# Tuning an antibody Fv against an EthD domain protein

The target in this run was an EthD domain-containing protein from Actinomycetes, and the binder was an antibody Fv with a heavy chain (HC) and a light chain (LC). Every structure and every effect on binding described here came from computer prediction, not measurement.

Target sequence: MNQGTERLADSGGLPCPDSNGSTHKLLVLYPEPADPDHFRDYYVTHHLPLVTRLPGLLAWRYSFDVAATQGETPYFAVFEAEFADAAAMTAARASPQGRQVTADVANYATGGVVVIHYPVQHGTA

Starting design: VH: QVQLVQSGAEVRKPGASVKVSCKASGDIFNWYPYSWVRQAPGQGLEWMGGIFPFAGFANYAQAFQGRVTITANESTSTAYMELSSLRSEDTAIYYCARPPHGRGYLAYWGAGTLVTVSS VL: DIQMTQSPSTLSASIGDRVTITCRASEGNSNNLAWYQQKPGKAPKLLIYKASKLASGAPSRFSGSGSGTDFTLTISSLQPDDFATYYCQQQKGKTLTFGGGTKLEIK

Structure prediction before any mutation:
Amino acid sequence: MNQGTERLADSGGLPCPDSNGSTHKLLVLYPEPADPDHFRDYYVTHHLPLVTRLPGLLAWRYSFDVAATQGETPYFAVFEAEFADAAAMTAARASPQGRQVTADVANYATGGVVVIHYPVQHGTA
Amino acid sequence: QVQLVQSGAEVRKPGASVKVSCKASGDIFNWYPYSWVRQAPGQGLEWMGGIFPFAGFANYAQAFQGRVTITANESTSTAYMELSSLRSEDTAIYYCARPPHGRGYLAYWGAGTLVTVSS
Amino acid sequence: DIQMTQSPSTLSASIGDRVTITCRASEGNSNNLAWYQQKPGKAPKLLIYKASKLASGAPSRFSGSGSGTDFTLTISSLQPDDFATYYCQQQKGKTLTFGGGTKLEIK
Repeated sequence: MNQGTERLADSGGLPCPDSNGSTHKLLVLYPEPADPDHFRDYYVTHHLPLVTRLPGLLAWRYSFDVAATQGETPYFAVFEAEFADAAAMTAARASPQGRQVTADVANYATGGVVVIHYPVQHGTA
Repeated sequence: QVQLVQSGAEVRKPGASVKVSCKASGDIFNWYPYSWVRQAPGQGLEWMGGIFPFAGFANYAQAFQGRVTITANESTSTAYMELSSLRSEDTAIYYCARPPHGRGYLAYWGAGTLVTVSS
Repeated sequence: DIQMTQSPSTLSASIGDRVTITCRASEGNSNNLAWYQQKPGKAPKLLIYKASKLASGAPSRFSGSGSGTDFTLTISSLQPDDFATYYCQQQKGKTLTFGGGTKLEIK
């Protein structure tokens, strides 16, 4: 499956960002795995369903076949998640659901993983 | 730059155990899987197993299941391989290795640890 | 597990020769095959990944080809630095398997 899918959490059950648009993003980059076809299938079929159970998750999206503007990129896939703040992200990762998500990475990410996070300001357009 | 620094040579008697360490530097330790590969004198390369510290799980080659234990300590950026019930045929150089950033193949290797099993 | 048969086990060749080494997997998988060079007393060095891609720092005289179960490593014009032992390696799931090796000797 070669296209990313965005899914927004409904506002009735989850915290909203404040009026300044400040949220906290978790970014996961996956270097190329030994078996890209297995990665694509497993990730969509088995891994992403686990991700949807994370507490405090506001939005998430992903994409395969990451490209560089020049040359080759070492990255095969990208995943993005948003939380209300850093504390919400930390709690989600420490939860039973978060630990399950982390452990499951070994089933498809044979090339490793990059996990970074940062606060996000939303622009007005 | 990425470096994998292994513990020094070991001498053991048959029936004992040995634990070899592999300290990683240059990258974030838990972002990469680490493999253990051995080579007996005059022989080829034999994969023993590996660990992905981020996920917290190890896996083993069938030939070593039950005798090898692979662990990691994130706070010291160190992977370990312990081989039990040693025999003379376990005399070998034991390598740790990991993939490069952005590649799924073993680009970085430790210098190896000679383990000698003799009575 | 995939079993890897590498041939020949020993190959004698002269500087300037074109050399081929073969690797056969017991079952087909993705083209995630790698080739390594090892000199005496040293750790293996990655040459080729994904069957045909040249690793960073590997000389361009090395090339890989093949798919499915049959793979080759080619050295287009043998140099003195190329006398070494070569290993193929494939990964299925989390399991890695190496071929038996090919020792390339000066004739």

Residues are numbered sequentially along each chain, not by an antibody scheme. Binder residues carry HC or LC, and the rest belong to the target.

In the starting design, HC W31 in CDR-H1 lay along V113, V114 and V115, where a target loop runs into a strand. From CDR-H2, HC F52, F54 and A55 covered the neighboring helix around V105 and A106, with both phenylalanines also reaching V113. In CDR-H3, HC H101 hydrogen-bonded to Y75 and HC R103 formed a salt bridge with E72. The light chain met the loop containing E32 and A34 and also reached E72.

Each mutant was built from the best design so far, called the parent, and compared with it.

## 1. LC K50E

LC K50, in CDR-L2, rested against E32 and formed a salt bridge with it. Incorporating LC K50E was predicted to leave affinity about the same, and the parent stayed.

The new glutamate put a negative charge near E32. That would normally be unfavorable, so this pairing probably contributed little, perhaps because water screened the charges.

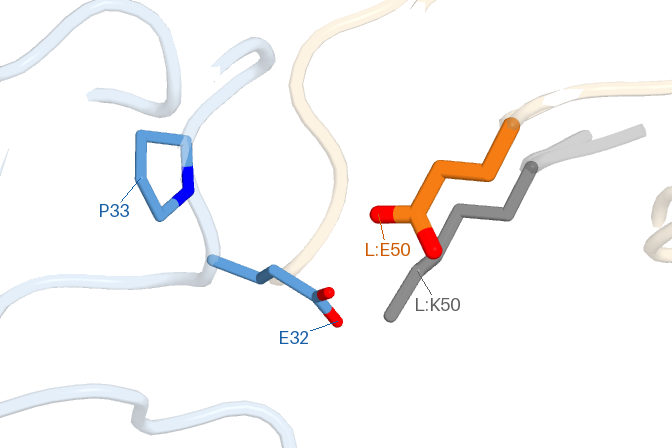
LC K50E beside E32 and P33, with the old side chain in gray, the new one in orange and target residues in blue. Only one of the repeated predictions is pictured each time, with dashes for its possible hydrogen bonds; the text counts only contacts that most of the models share.

## 2. HC W31V + LC Q91Y

HC W31 covered V113 through V115 and shared a backbone hydrogen bond with V113, while LC Q91 in CDR-L3 touched A34. Carrying both changes, the Fv was predicted to be a far weaker binder, and they were discarded.

The mutant could not be placed reliably on the target. Valine offers much less hydrophobic surface than tryptophan, and tyrosine might have crowded A34, but either change could have been responsible.

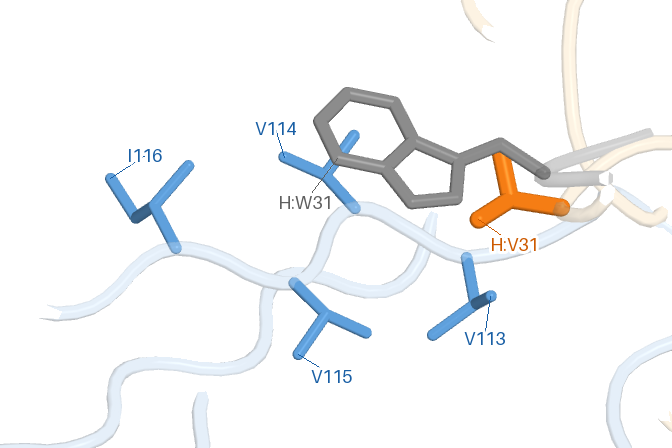
HC W31V, laid onto the parent's pose, with V113, V114, V115 and I116.

## 3. HC F52Y + LC K53R

HC F52 sat among V105, A106, A109, G112 and V113, and LC K53 in CDR-L2 formed a salt bridge with E72. This variant was a drop, with far worse predicted binding.

No dependable binding geometry emerged. Both changes look conservative, although tyrosine's hydroxyl could be hard to accommodate among such nonpolar neighbors. The mutant did not separate that possibility from an effect of the arginine.

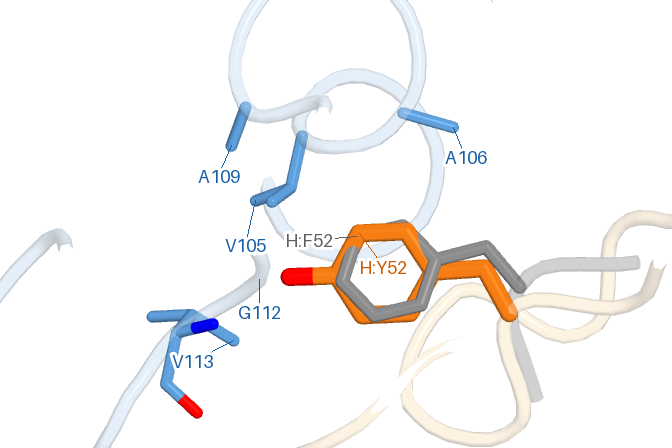
HC F52Y with V105, A106, A109, G112 and V113.

## 4. LC L96I

LC L96, in CDR-L3, made no consistent contact with the target. Carrying LC L96I, the binder formed a stronger predicted interaction and became the new parent.

The isoleucine did not engage the target either, but the heavy chain gained contacts. HC P33 met T110, HC P99 met G111, and HC Y105 hydrogen-bonded to the backbone of A34. The differently branched side chain may have shifted how the neighboring loops settled.

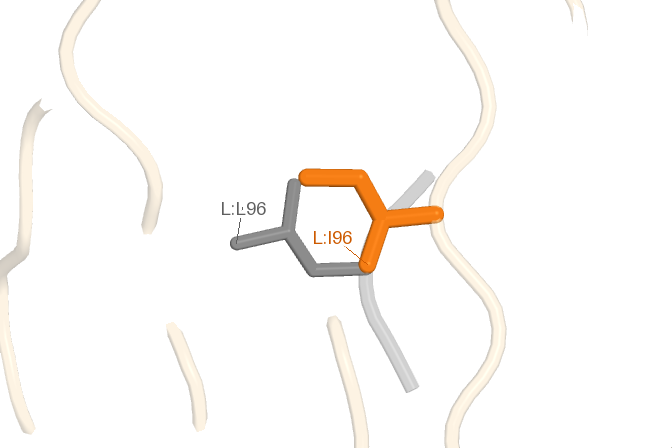
LC L96I, with no target residue close enough to be drawn.

## 5. LC K94R

LC K94, in CDR-L3, leaned on the helix at A106 and N107 and hydrogen-bonded to N107. With the binder altered by LC K94R, its modelled grip stayed much as it was, so the parent was retained.

The arginine only grazed those residues, and HC P33 lost its contact with T110. The contacts alone do not explain why these losses had so little effect.

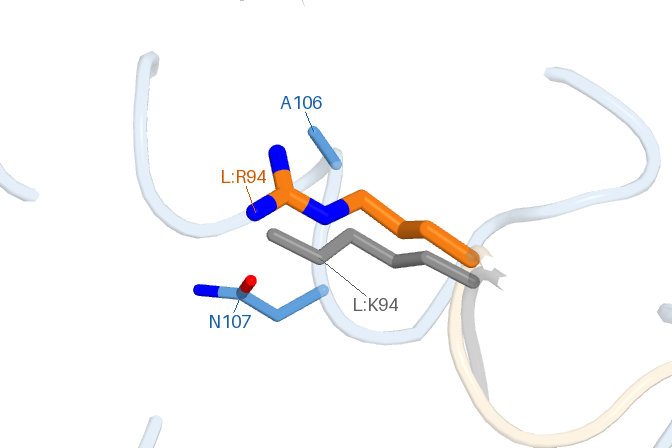
LC K94R next to A106 and N107.

## 6. HC G104I

HC G104, in CDR-H3, shared a backbone hydrogen bond with E32. Incorporating HC G104I gave a large boost in predicted affinity, and this mutant took over as the parent.

In place of that bond, the isoleucine nestled against target P33 and A34. HC F57 also reached A106, while contacts fell away between HC P33 and T110, HC F52 and A109, and HC P99 and G111. A nonpolar side chain probably filled space that glycine had left empty, and it may also have steadied the loop.

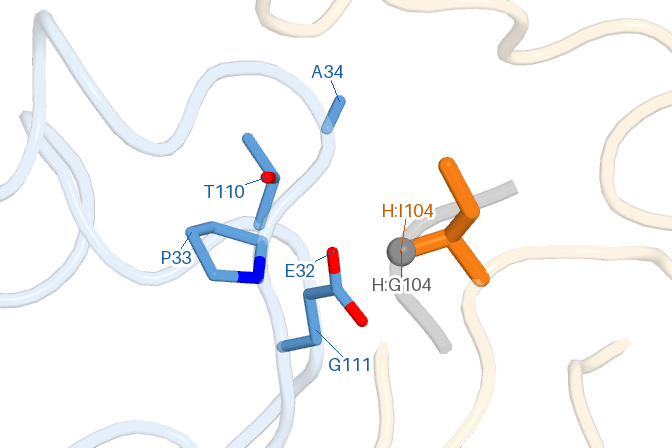
HC G104I with E32, P33, A34, T110 and G111.

## 7. LC G93H

LC G93, in CDR-L3, only brushed A34 and T110. Carrying LC G93H, the Fv was predicted to bind no differently from the parent, and the change was not kept.

Histidine extended its reach to H38, N107 and Y108, but every contact remained faint. There was apparently room for the ring without a snug site for it.

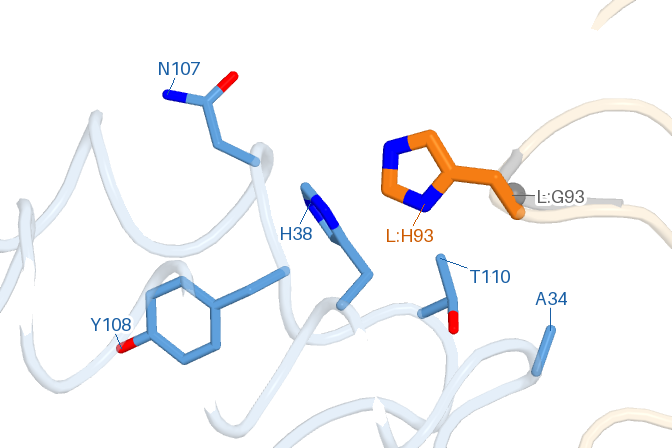
LC G93H among A34, H38, N107, Y108 and T110.

## 8. HC F54N + HC H101W

HC F54 bridged T102 and V105 on the helix with V113 and V115. HC H101 rested against Y75 and hydrogen-bonded to it. The variant was computed to bind far worse and was dropped.

Its position on the target was uncertain. Asparagine is a small, polar substitute for a phenyl ring, and tryptophan might not fit where histidine did, but the blame could not be divided between them.

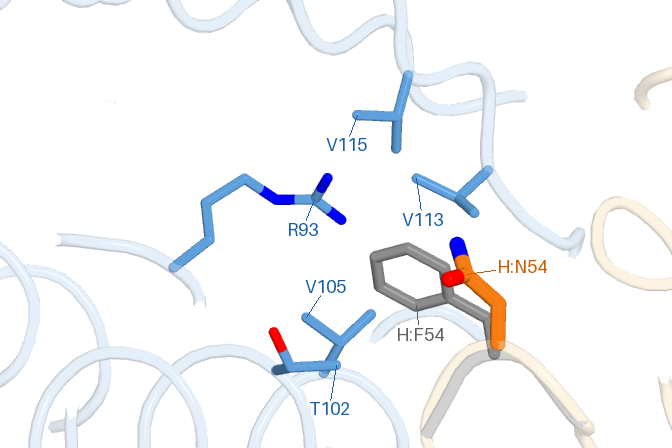
HC F54N, laid onto the parent's pose, with R93, T102, V105, V113 and V115.

## 9. HC F52I + HC F54R

In this parent, HC F52 touched A106, G112 and V113, next to the patch covered by HC F54. Carrying both changes, the binder formed a far weaker predicted interaction, so the parent stood.

The prediction gave no trustworthy arrangement of the complex. Removing both rings probably disrupted the hydrophobic core of the interface, though their separate contributions were unresolved.

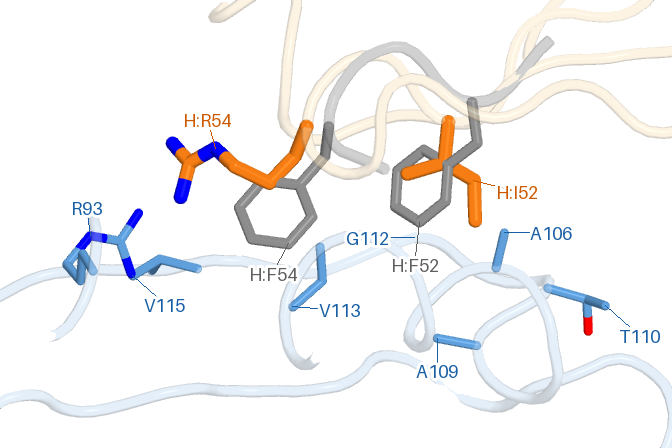
HC F52I and HC F54R with R93, A106, A109, T110, G112, V113 and V115.

## 10. HC P33I + LC K94R

HC P33, in CDR-H1, made only glancing contact with T110 and G112, as LC K94 now did with A106, N107 and T110. The binder was altered at both sites, and its modelled grip tightened. Both changes were carried forward.

HC I33 settled against T110 and LC R94 hydrogen-bonded to the backbone of A106, while HC I104 lost touch with target P33. Isoleucine suits threonine's methyl group, and arginine is a long-reaching hydrogen bond donor. LC K94R alone had been neutral, but on an earlier parent, so the gain belongs to the pair.

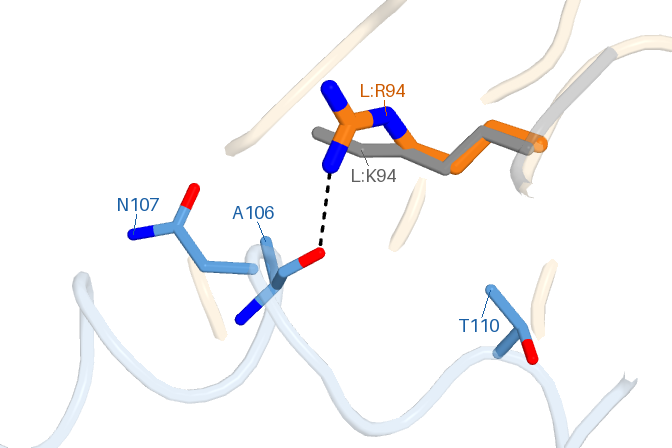
LC K94R with A106, N107 and T110.

## 11. HC A55L

HC A55 fitted against A103 and A106 on the helix. Incorporating HC A55L sharply reduced predicted affinity, and the alanine stayed.

Leucine contacted T102, V105 and A106, and HC R103 gained a salt bridge with E72. However, HC W31 lost its backbone hydrogen bond and its packing against V113 and V115. The larger side chain probably acted as a wedge, lifting the heavy chain away from the strand.

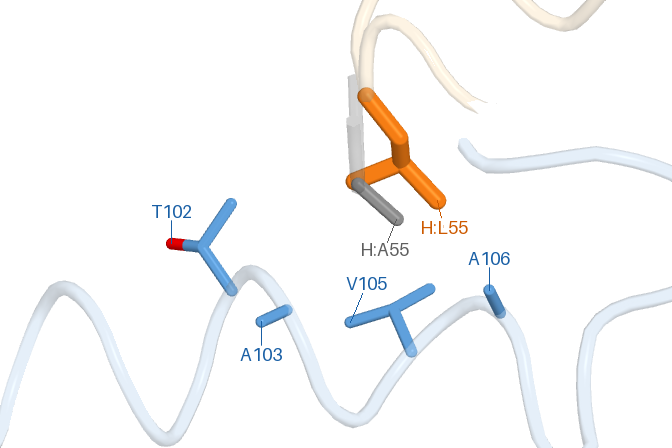
HC A55L beside T102, A103, V105 and A106.

## 12. HC F54R

HC F54 still spanned T102, V105, V113 and V115. Carrying HC F54R alone, the Fv was predicted to be a far weaker binder, and the change was rejected.

No convincing bound pose was found. A charged side chain probably suits this largely nonpolar patch poorly, especially with R93 nearby. This change could by itself account for the result of mutant 9, leaving the effect of HC F52I unknown.

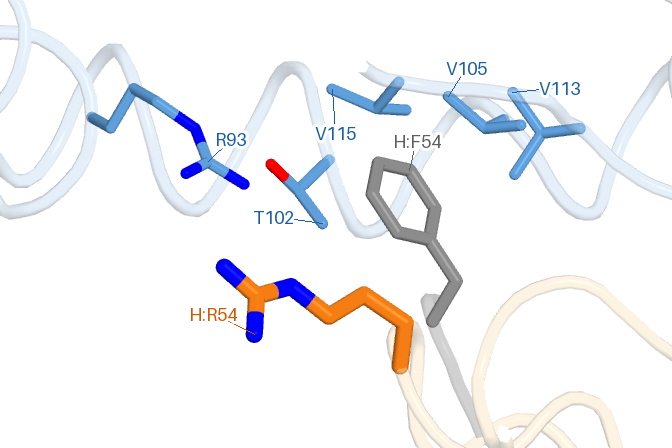
HC F54R, laid onto the parent's pose, with R93, T102, V105, V113 and V115.

## 13. HC I33K

HC I33 lay against T110. The HC I33K variant was a drop, with worse predicted binding than the parent.

Lysine kept the contact with T110, so the contacts do not explain the decline. One possibility is that it brought a charge into the interface without a partner.

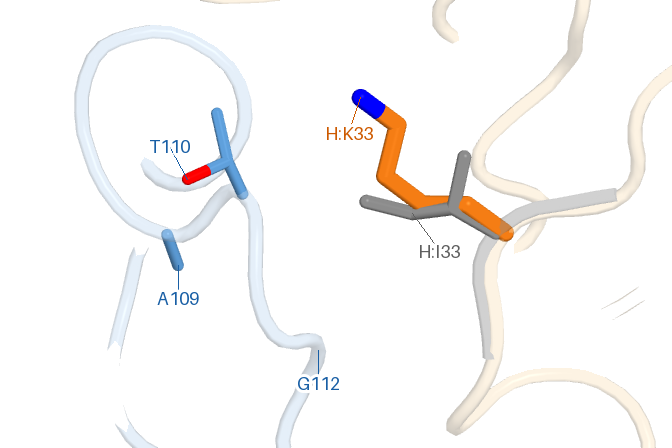
HC I33K with A109, T110 and G112.

## 14. HC I104L

HC I104 rested on A34. Carrying HC I104L, the binder formed a predicted interaction that roughly matched the parent's, and isoleucine was retained.

Leucine touched both target P33 and A34. The site seemed to reward nonpolar bulk of this size, wherever the side chain branched.

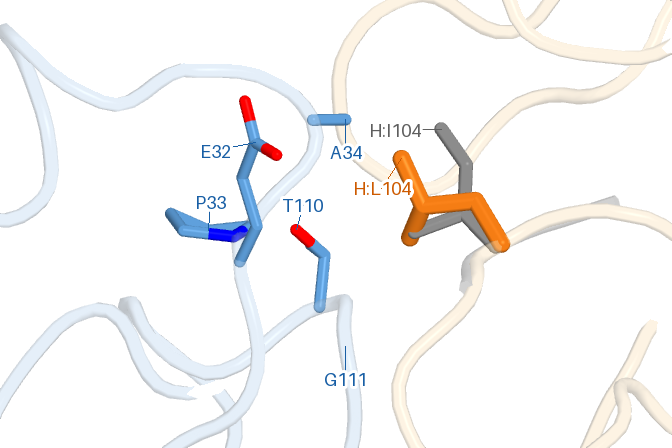
HC I104L with E32, P33, A34, T110 and G111.

## 15. HC W31D

HC W31 stretched from V113 to I116 and held its backbone hydrogen bond with V113. With the binder altered by HC W31D, its modelled grip loosened greatly, and the parent was kept.

Aspartate preserved the hydrogen bond and the contact with V113 but no longer reached V114, V115 or I116. The backbone bond was therefore not enough. Tryptophan's broad nonpolar face probably supplied much of the benefit, which also fits the result with valine in mutant 2.

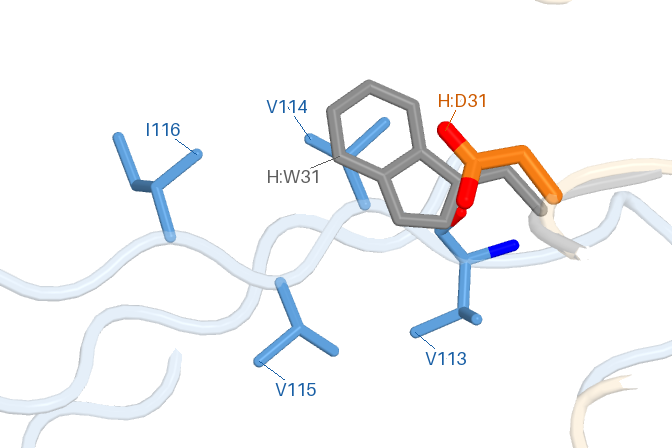
HC W31D alongside V113, V114, V115 and I116.

## 16. HC G102P

HC G102, in CDR-H3, made only light contact with P31 and P74. Incorporating HC G102P reduced predicted affinity, so it was not adopted.

Proline pressed against both residues, while HC H101 gained contact with P31 and HC I104 with target P33. These additions do not explain the loss. Proline may have strained a loop that relied on glycine's flexibility.

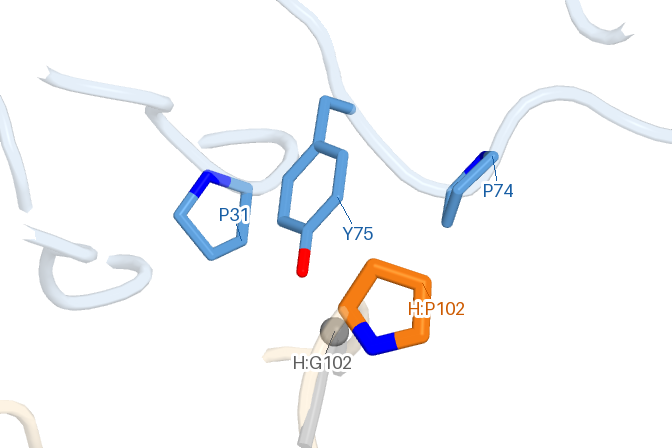
HC G102P with P31, P74 and Y75.

## What this target wants

The best design was mutant 10, which carried HC P33I + HC G104I + LC K94R + LC L96I. It had a confidently modelled interface and was predicted to bind far better than the starting design.

Final design: VH: QVQLVQSGAEVRKPGASVKVSCKASGDIFNWYIYSWVRQAPGQGLEWMGGIFPFAGFANYAQAFQGRVTITANESTSTAYMELSSLRSEDTAIYYCARPPHGRIYLAYWGAGTLVTVSS VL: DIQMTQSPSTLSASIGDRVTITCRASEGNSNNLAWYQQKPGKAPKLLIYKASKLASGAPSRFSGSGSGTDFTLTISSLQPDDFATYYCQQQKGRTITFGGGTKLEIK

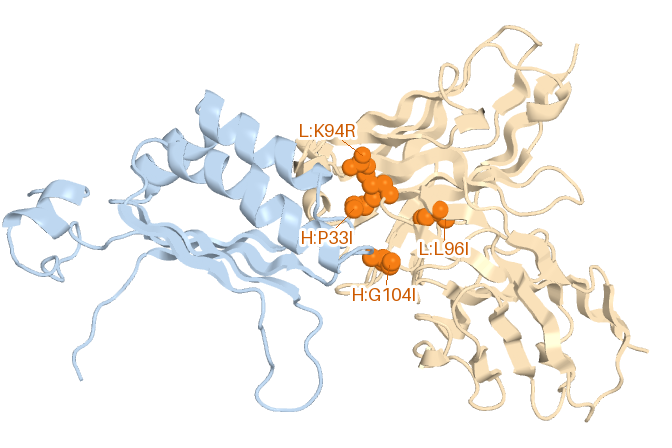
The whole final complex, with the target in pale blue, the binder in pale orange and side chains that differ from the start as orange spheres.

The predictions favor aromatic coverage of the hydrophobic surface formed by the V105 helix and the stretch from V113 to I116. HC W31 and HC F54 have the clearest support. HC F52 sits in the same patch and is prudent to keep, although it was never changed alone. Beside them, the small alanine at HC 55 appears to let the chain sit close to the helix.

Around that core, the predictions favor isoleucine or leucine at HC 104 against A34, and isoleucine at LC 96 behind the interface. They also favor HC I33 against T110 in combination with LC R94 bonding to the A106 backbone. HC H101 retained its hydrogen bond to Y75, but its value was never isolated. The salt bridge from LC K50 to E32 appeared dispensable on the starting design.

The changes to avoid, by these predictions, are charged side chains at HC 31, 33 or 54, added bulk at HC 55, and proline at HC 102.